The binder covers a mostly helical surface on a DUF4351 domain-containing protein from Eisenbergiella. Leucine, isoleucine, phenylalanine and two methionines form a hydrophobic patch there, flanked by acidic and basic side chains. Every structure and outcome described here comes from computer prediction, and none has been confirmed by experiment.

The target sequence is: MSIFEYNEEEEMRKLREGEREIWEKRGKAKGKAEDLLLILEFRWTVPGWLKERIFQEADALQLESWMKAAMSAGTMKDFLEKTGLSET

The starting design, a minibinder of 92 residues, is: NSKELTEEEKKKAKAKAKALFRILKEVKEIFLADIEAASDDDDDDDDDKKEKSKKKVKSILRKQAEIAVKAFKEEGGVDEEELDRNYKAFLN

Structure prediction before any mutation:
Amino acid sequence: MSIFEYNEEEEMRKLREGEREIWEKRGKAKGKAEDLLLILEFRWTVPGWLKERIFQEADALQLESWMKAAMSAGTMKDFLEKTGLSET
Amino acid sequence: NSKELTEEEKKKAKAKAKALFRILKEVKEIFLADIEAASDDDDDDDDDKKEKSKKKVKSILRKQAEIAVKAFKEEGGVDEEELDRNYKAFLN
């Protein structure tokens, strides 16, 4: 008697699709973080805590908002004020 | 300030300049899209306000591109004609 009428292949496909979406989101955020860091390092010395915070950010839209702030800011201090970022 | 850049340093400088102009163009598009998508029901002159905001963003980013071109020309290792082409393409 079969004890496996469970659709294991469909469940594994759903799990793999979910993992792919997570990896794609992380890849986009990582690319944006690298771009943001390039913008900041071009003009200013970037403290290590900020670099870590940028690379921890998984939301590409948040990183885009920070990229806009980076282009509008005249100094690192101004950037930190515009974004609300601080060492915790 | 040394002019004696290694070939590796020259390659990195060229890649960095190319990446910076790509990013400036992307940021410009992000700003402009946000301005165009903005809805302000309190202001009947939205089109004029949007055009003012777009001009301000373009002016800010033009200044950043000029600073970048000057900095890359001072560092050396990047073709100045290529930098000028990138700058002009960014303005258009």

Two binder helices meet this surface. On the first, Leu20, Ile23, Val27, Ile30 and Phe31 supply nonpolar contacts, while Arg22, Glu26 and Asp34 form salt bridges with the target's Asp35, Lys32 and Lys68, respectively. The second helix lies against the target's Phe42, Arg43 and Met71. Each mutant is made from the baseline, meaning the best design so far, and all mutations are in the binder.

What happens on changing isoleucine 67 to glutamate, at a second-helix position with no lasting target contact? The mutant ranks about level with the starting design, which remains the baseline. Glu67 finds no steady partner either, which probably explains why the new charge matters so little.

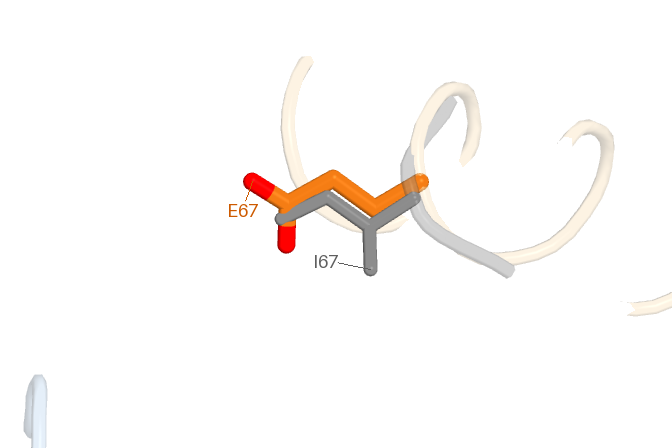
Isoleucine 67 to glutamate, with the old side chain gray and the new one orange; target residues are blue in close-ups, but none is near enough to appear here. Dashes in these pictures mark polar contacts in a single prediction; the text follows the consensus of the predictions, so the two can differ.

Binder Phe31 rests against the target's Lys68. How does the design respond to changing phenylalanine 31 to tyrosine? It ranks lower, and Phe31 stays. Tyr31 keeps the packing and adds hydrogen bonds to the target's Ser72 and the backbone of Lys68, so the contacts do not explain the loss. One possibility is that these bonds fail to repay the cost of taking the hydroxyl out of water.

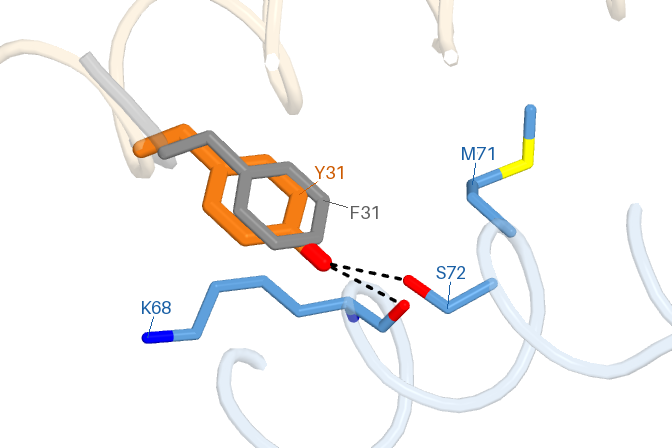
Phenylalanine 31 to tyrosine, beside target Lys68, Met71 and Ser72.

What follows from changing arginine 22 to leucine, where the arginine pairs with the target's Asp35? The mutation is predicted to diminish binding and is dropped. Leu22 has no stable contact with the target. The lost salt bridge may contribute, as may placing a greasy side chain at a polar edge of the interface.

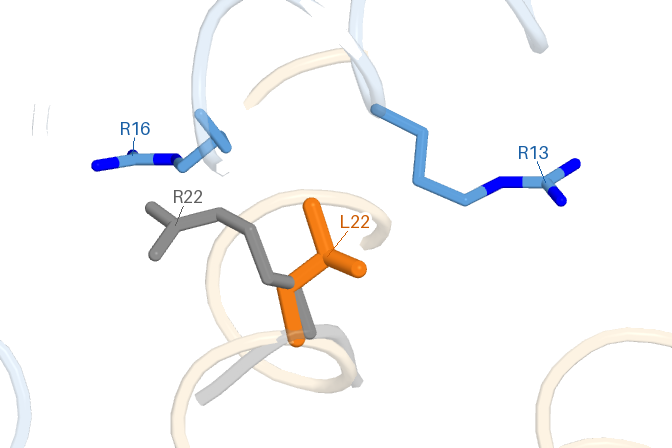
Arginine 22 to leucine, with the old binder laid onto the new pose and target Arg13 and Arg16 drawn.

On the second helix, Ala68 touches the target's Phe42. What is the effect of changing alanine 68 to isoleucine? Predicted affinity is much higher, and this mutant becomes the baseline. Ile68 meets the same ring, while binder Val27 gains a contact with target Lys68. The larger, branched side chain probably covers Phe42 more fully than a methyl group can.

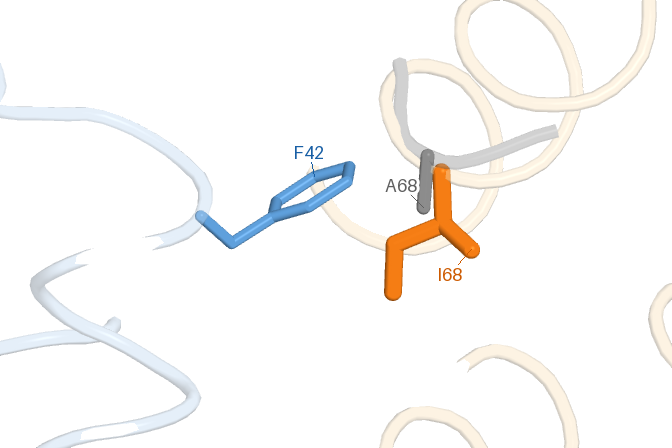
Alanine 68 to isoleucine, beside target Phe42.

Binder Gln64 lies against the target's Met71 and hydrogen bonds to both its backbone and target Arg43. How does changing glutamine 64 to proline fare? It is disfavored by the calculation, so the baseline holds. Pro64 still touches Met71, and binder Ile60 reaches target Ser72, but both hydrogen bonds are gone. In this setting, the packing apparently does not make up for losing them and the contact with Arg43.

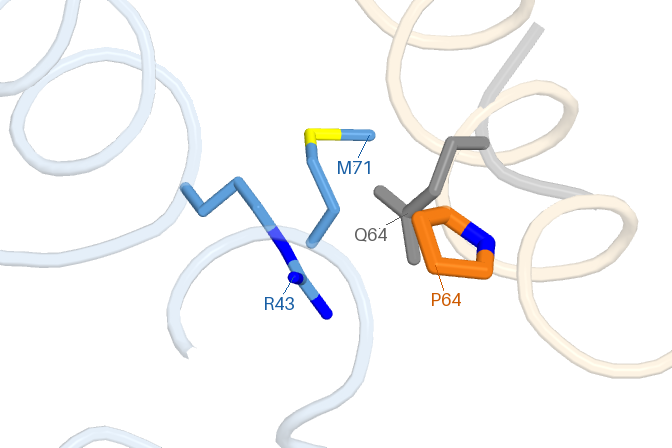
Glutamine 64 to proline, with target Arg43 and Met71.

Along the first helix, Lys16 contacts target Leu38, Ile30 contacts target Glu64 and Lys68, and Phe31 also meets Lys68. What comes of changing lysine 16 to asparagine, isoleucine 30 to glutamine and phenylalanine 31 to glutamate together? The mutant underperforms badly in silico and is set aside. Asn16 only grazes Leu38, and Gln30 and Glu31 touch only Lys68. Binder Glu26 loses its salt bridge to target Lys32, though it also escapes the like charge of Glu64. Reduced nonpolar cover is a plausible cause, but the three effects cannot be separated.

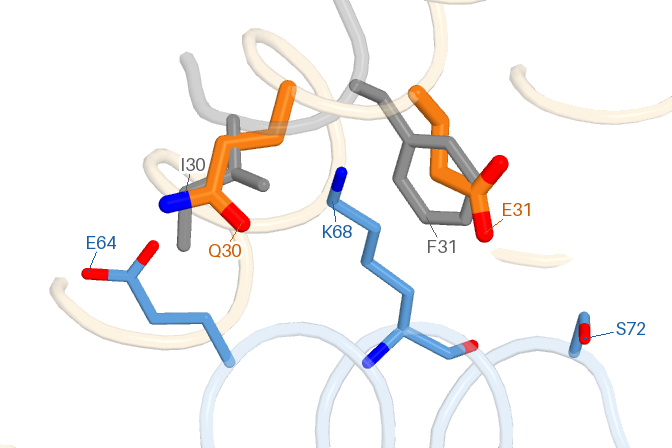
Isoleucine 30 to glutamine and phenylalanine 31 to glutamate, near target Glu64, Lys68 and Ser72.

What about changing arginine 22 to asparagine, again replacing the partner of target Asp35? The ranking hardly moves, and the baseline keeps its arginine. Asn22 makes no lasting contact, so the salt bridge seems dispensable here. Leucine's poorer showing may therefore reflect its hydrophobicity, although the two mutants come from different baselines.

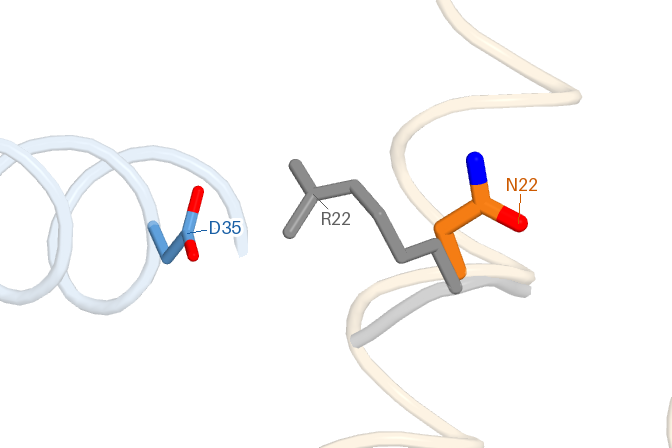
Arginine 22 to asparagine, beside target Asp35.

While Arg22 pairs with target Asp35, binder Val27 nestles among target Met67, Lys68 and Met71, and binder Phe72 now just brushes target Phe42. Where does a mutant land that changes arginine 22 to asparagine, valine 27 to tryptophan and phenylalanine 72 to valine? It ranks far lower and is discarded. The prediction cannot place it reliably on the target, so its contacts are unknown. Since Asn22 alone is tolerated, suspicion falls on the other two mutations, and tryptophan may well be too bulky for the valine's space.

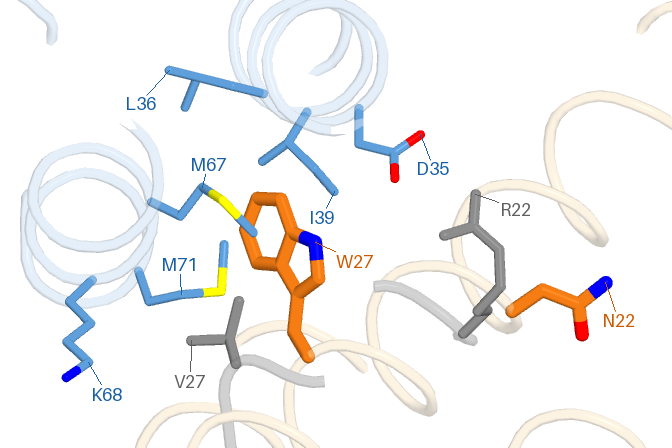
Valine 27 to tryptophan and arginine 22 to asparagine, with target residues including Asp35, Met67, Lys68 and Met71.

Binder Asp34 forms a salt bridge with target Lys68, while Ile67 and Phe72 skim target Phe42. What is the result of changing aspartate 34 to glutamine, isoleucine 67 to tryptophan and phenylalanine 72 to tryptophan? The calculation strongly disfavors the combination, leaving the baseline as it is. No trustworthy bound arrangement emerges. Removing a charge pair could be responsible, as could crowding two large rings around Phe42.

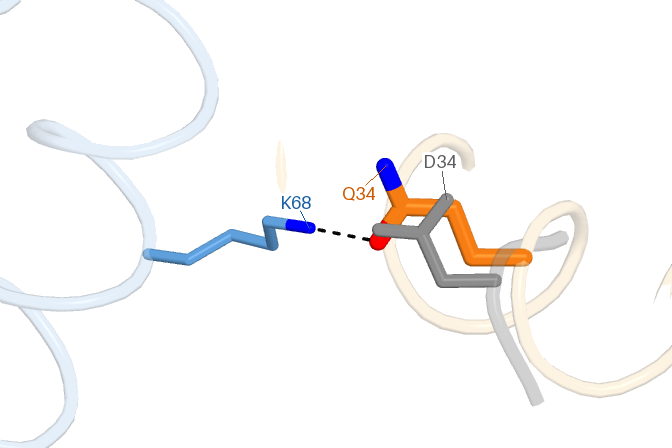
Aspartate 34 to glutamine, beside target Lys68.

With Ile68 next door, binder Ile67 lightly touches target Phe42. What does changing isoleucine 67 to glutamate do in this background? It is predicted to boost binding, and the new baseline carries both Glu67 and Ile68. Glu67 still only grazes Phe42, and binder Val27 loses its contact with target Lys68, so the contacts offer no clear explanation. Attraction to the nearby target Arg43 is conceivable, though no salt bridge appears at this stage. A mutation that is neutral in one background can matter in another.

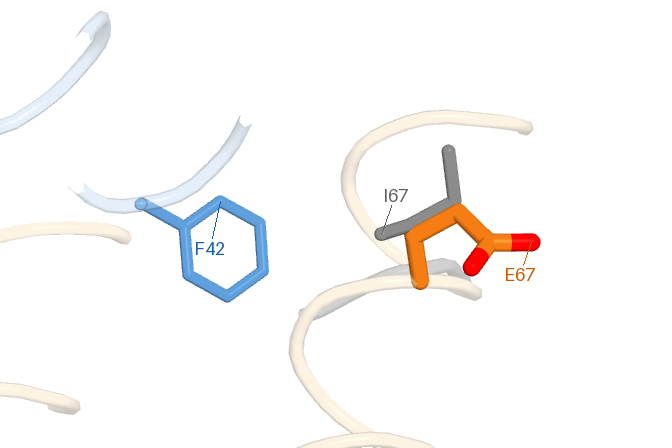
Isoleucine 67 to glutamate, beside target Phe42.

In this baseline, Arg22 pairs with target Asp35, Leu61 touches target Met71, and Gln64 lies against target Arg43 and Met71, hydrogen bonding to the latter's backbone. How does changing arginine 22 to methionine, leucine 61 to histidine and glutamine 64 to methionine turn out? Predicted affinity is lower, and none of the three is kept. Met22 has no steady partner, His61 retains Met71, and Met64 touches target Phe42, Arg43 and Met71 without the hydrogen bond. Binder Ile60 and Glu67 also gain packing on Met71 and Phe42, respectively. These extra contacts may be outweighed by a polar histidine against Met71 or another hydrophobic residue at position 22.

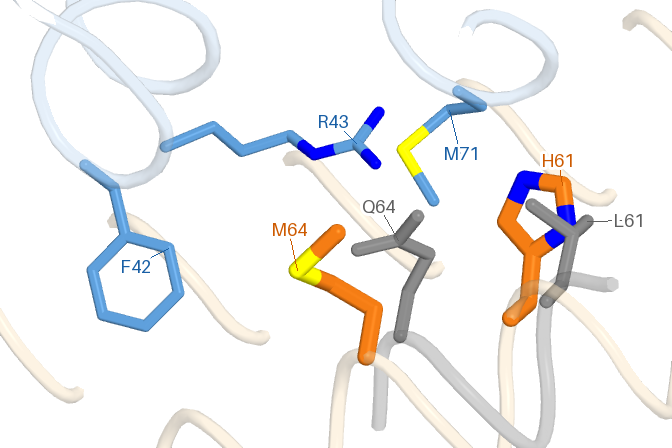
Glutamine 64 to methionine and leucine 61 to histidine, with target Phe42, Arg43 and Met71.

Binder Ile30 spans target Glu64 and Lys68, Asp34 pairs with that lysine, and binder Gln64 meets target Arg43 and Met71. What happens on changing isoleucine 30 to glutamate, aspartate 34 to leucine and glutamine 64 to alanine? The set is predicted to diminish binding sharply and is not carried forward. The binder's placement becomes uncertain. Glu30 might be repelled by the target's Glu64, and Leu34 cannot form a salt bridge, but no single mutation can be blamed.

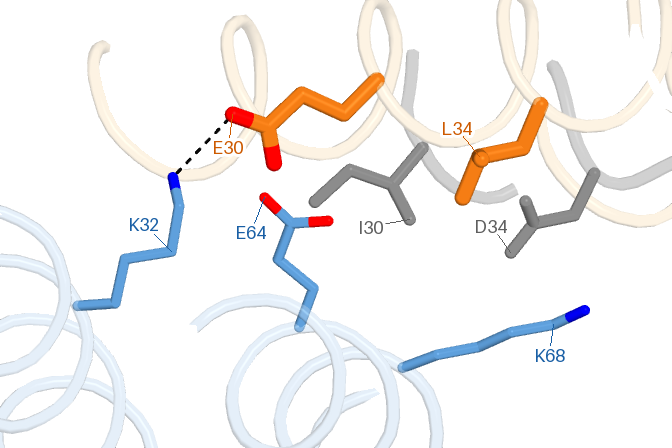
Isoleucine 30 to glutamate and aspartate 34 to leucine, with target Lys32, Glu64 and Lys68.

Binder Ile23 sits against target Asp35, Leu38 and Ile39, with Asp34 at target Lys68 and Phe72 at the fringe of target Phe42. How does the design take to changing isoleucine 23 to valine, aspartate 34 to arginine and phenylalanine 72 to tyrosine? It ranks far below the baseline, which stands. There is no dependable model of the complex to inspect. Arginine would put a positive charge beside Lys68, and valine would offer less hydrophobic surface, so either could contribute.

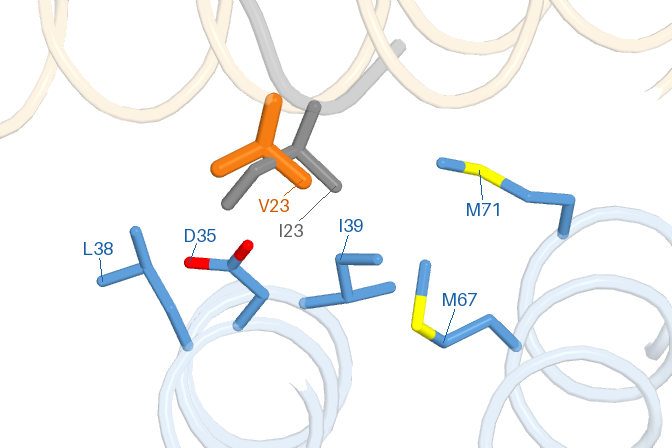
Isoleucine 23 to valine, among target Asp35, Leu38, Ile39, Met67 and Met71.

Binder Glu26 pairs with target Lys32 but lies near the target's acidic Asp35 and Glu64, while Phe31 and Asp34 both engage target Lys68. What follows from changing glutamate 26 to alanine, phenylalanine 31 to threonine and aspartate 34 to glutamine? In silico, the mutant underperforms by a wide margin and is dropped. Its position on the target is unresolved. Any relief from charge repulsion is probably small beside the loss of two salt bridges and an aromatic contact.

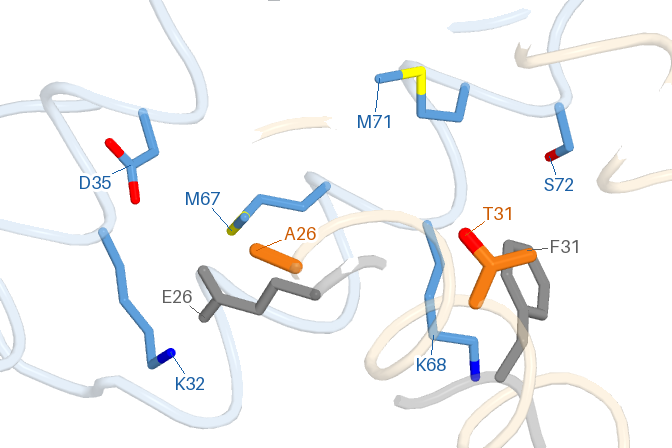
Glutamate 26 to alanine and phenylalanine 31 to threonine, laid onto the earlier design's pose, with target residues including Lys32, Asp35 and Lys68.

What is the effect of changing glutamate 80 to aspartate, on the third helix and without a regular target contact? The calculation shows no real preference, so Glu80 stays. Asp80 also makes no steady contact and keeps the same charge, so the interface presumably feels little difference.

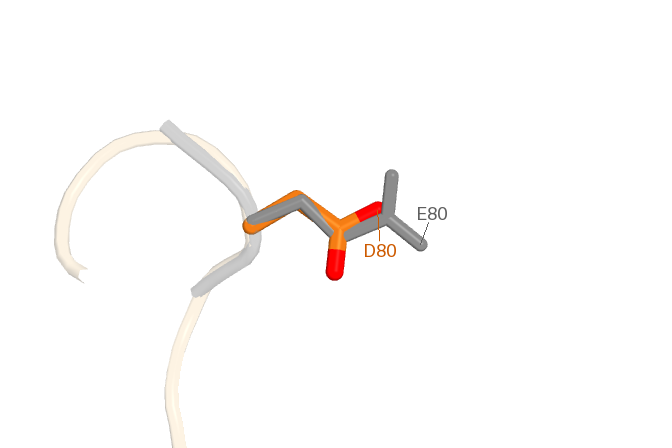
Glutamate 80 to aspartate, with no target residue near enough to draw.

Binder Asp42, in a loop, and Phe90, on the third helix, have no lasting target contacts, whereas Gln64 touches target Arg43 and Met71 and hydrogen bonds to the Met71 backbone. What comes of changing aspartate 42 to asparagine, glutamine 64 to proline and phenylalanine 90 to valine? The mutant is favored by the calculation, and all three mutations enter the baseline. Asn42 and Val90 remain without steady partners, and Pro64 rests on Arg43 and Met71 without the hydrogen bond. Binder Leu20, Val27 and Ile60 gain contacts with target Ile39, Lys68 and Met71, respectively. Binder Lys16 leaves target Leu38, and Glu26 is no longer close to target Glu64.

The binder seems to settle a little differently on the hydrophobic patch. Because proline alone ranks lower in an earlier baseline, the gain may depend on Glu67, on the two accompanying mutations, or on their combination.

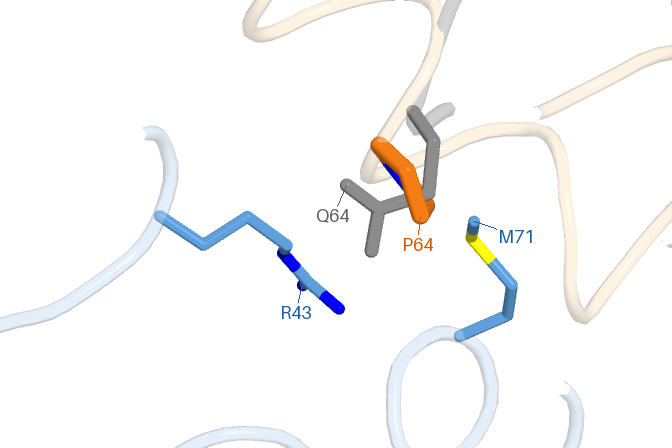
Glutamine 64 to proline, beside target Arg43 and Met71.

This mutant is the best design overall and ranks far higher than the start. It carries aspartate 42 to asparagine, glutamine 64 to proline, isoleucine 67 to glutamate, alanine 68 to isoleucine and phenylalanine 90 to valine. Its interface is predicted with confidence and includes a salt bridge from binder Glu67 to target Arg43, although binder Lys63 brings a like charge near that arginine.

Its sequence is: NSKELTEEEKKKAKAKAKALFRILKEVKEIFLADIEAASDDNDDDDDDKKEKSKKKVKSILRKPAEEIVKAFKEEGGVDEEELDRNYKAVLN

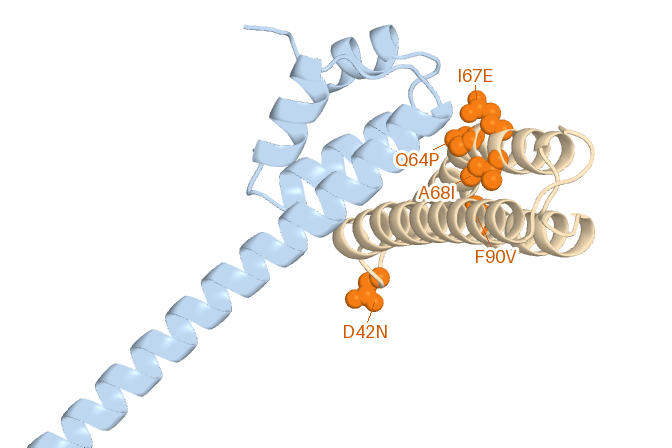
The whole final complex, with the target pale blue, the binder pale orange and the side chains that differ from the start as orange spheres.

Against this target, the predictions favor a binder that covers Phe42 with a substantial aliphatic side chain, and isoleucine at binder position 68 gives the largest gain from a single mutation. In the best design, binder Leu20 and Ile23 cover target Leu38 and Ile39, while Leu24, Val27, Ile60 and Leu61 gather around target Met71. Near target Arg43, glutamate is favored at binder position 67 once Ile68 is present, and proline at 64 is favored only in combination.

The predictions also favor keeping nonpolar Ile30 and Phe31 and acidic Asp34 around target Lys68, with binder Glu26 facing target Lys32, though most of that evidence comes from combined mutations. Binder position 22 appears to prefer a polar residue but need not form a salt bridge. The calculations weigh against leucine at 22 and tyrosine at 31, and strongly against combinations that replace Asp34 or Phe72, make positions 30 and 31 polar, or push tryptophan into the hydrophobic patch.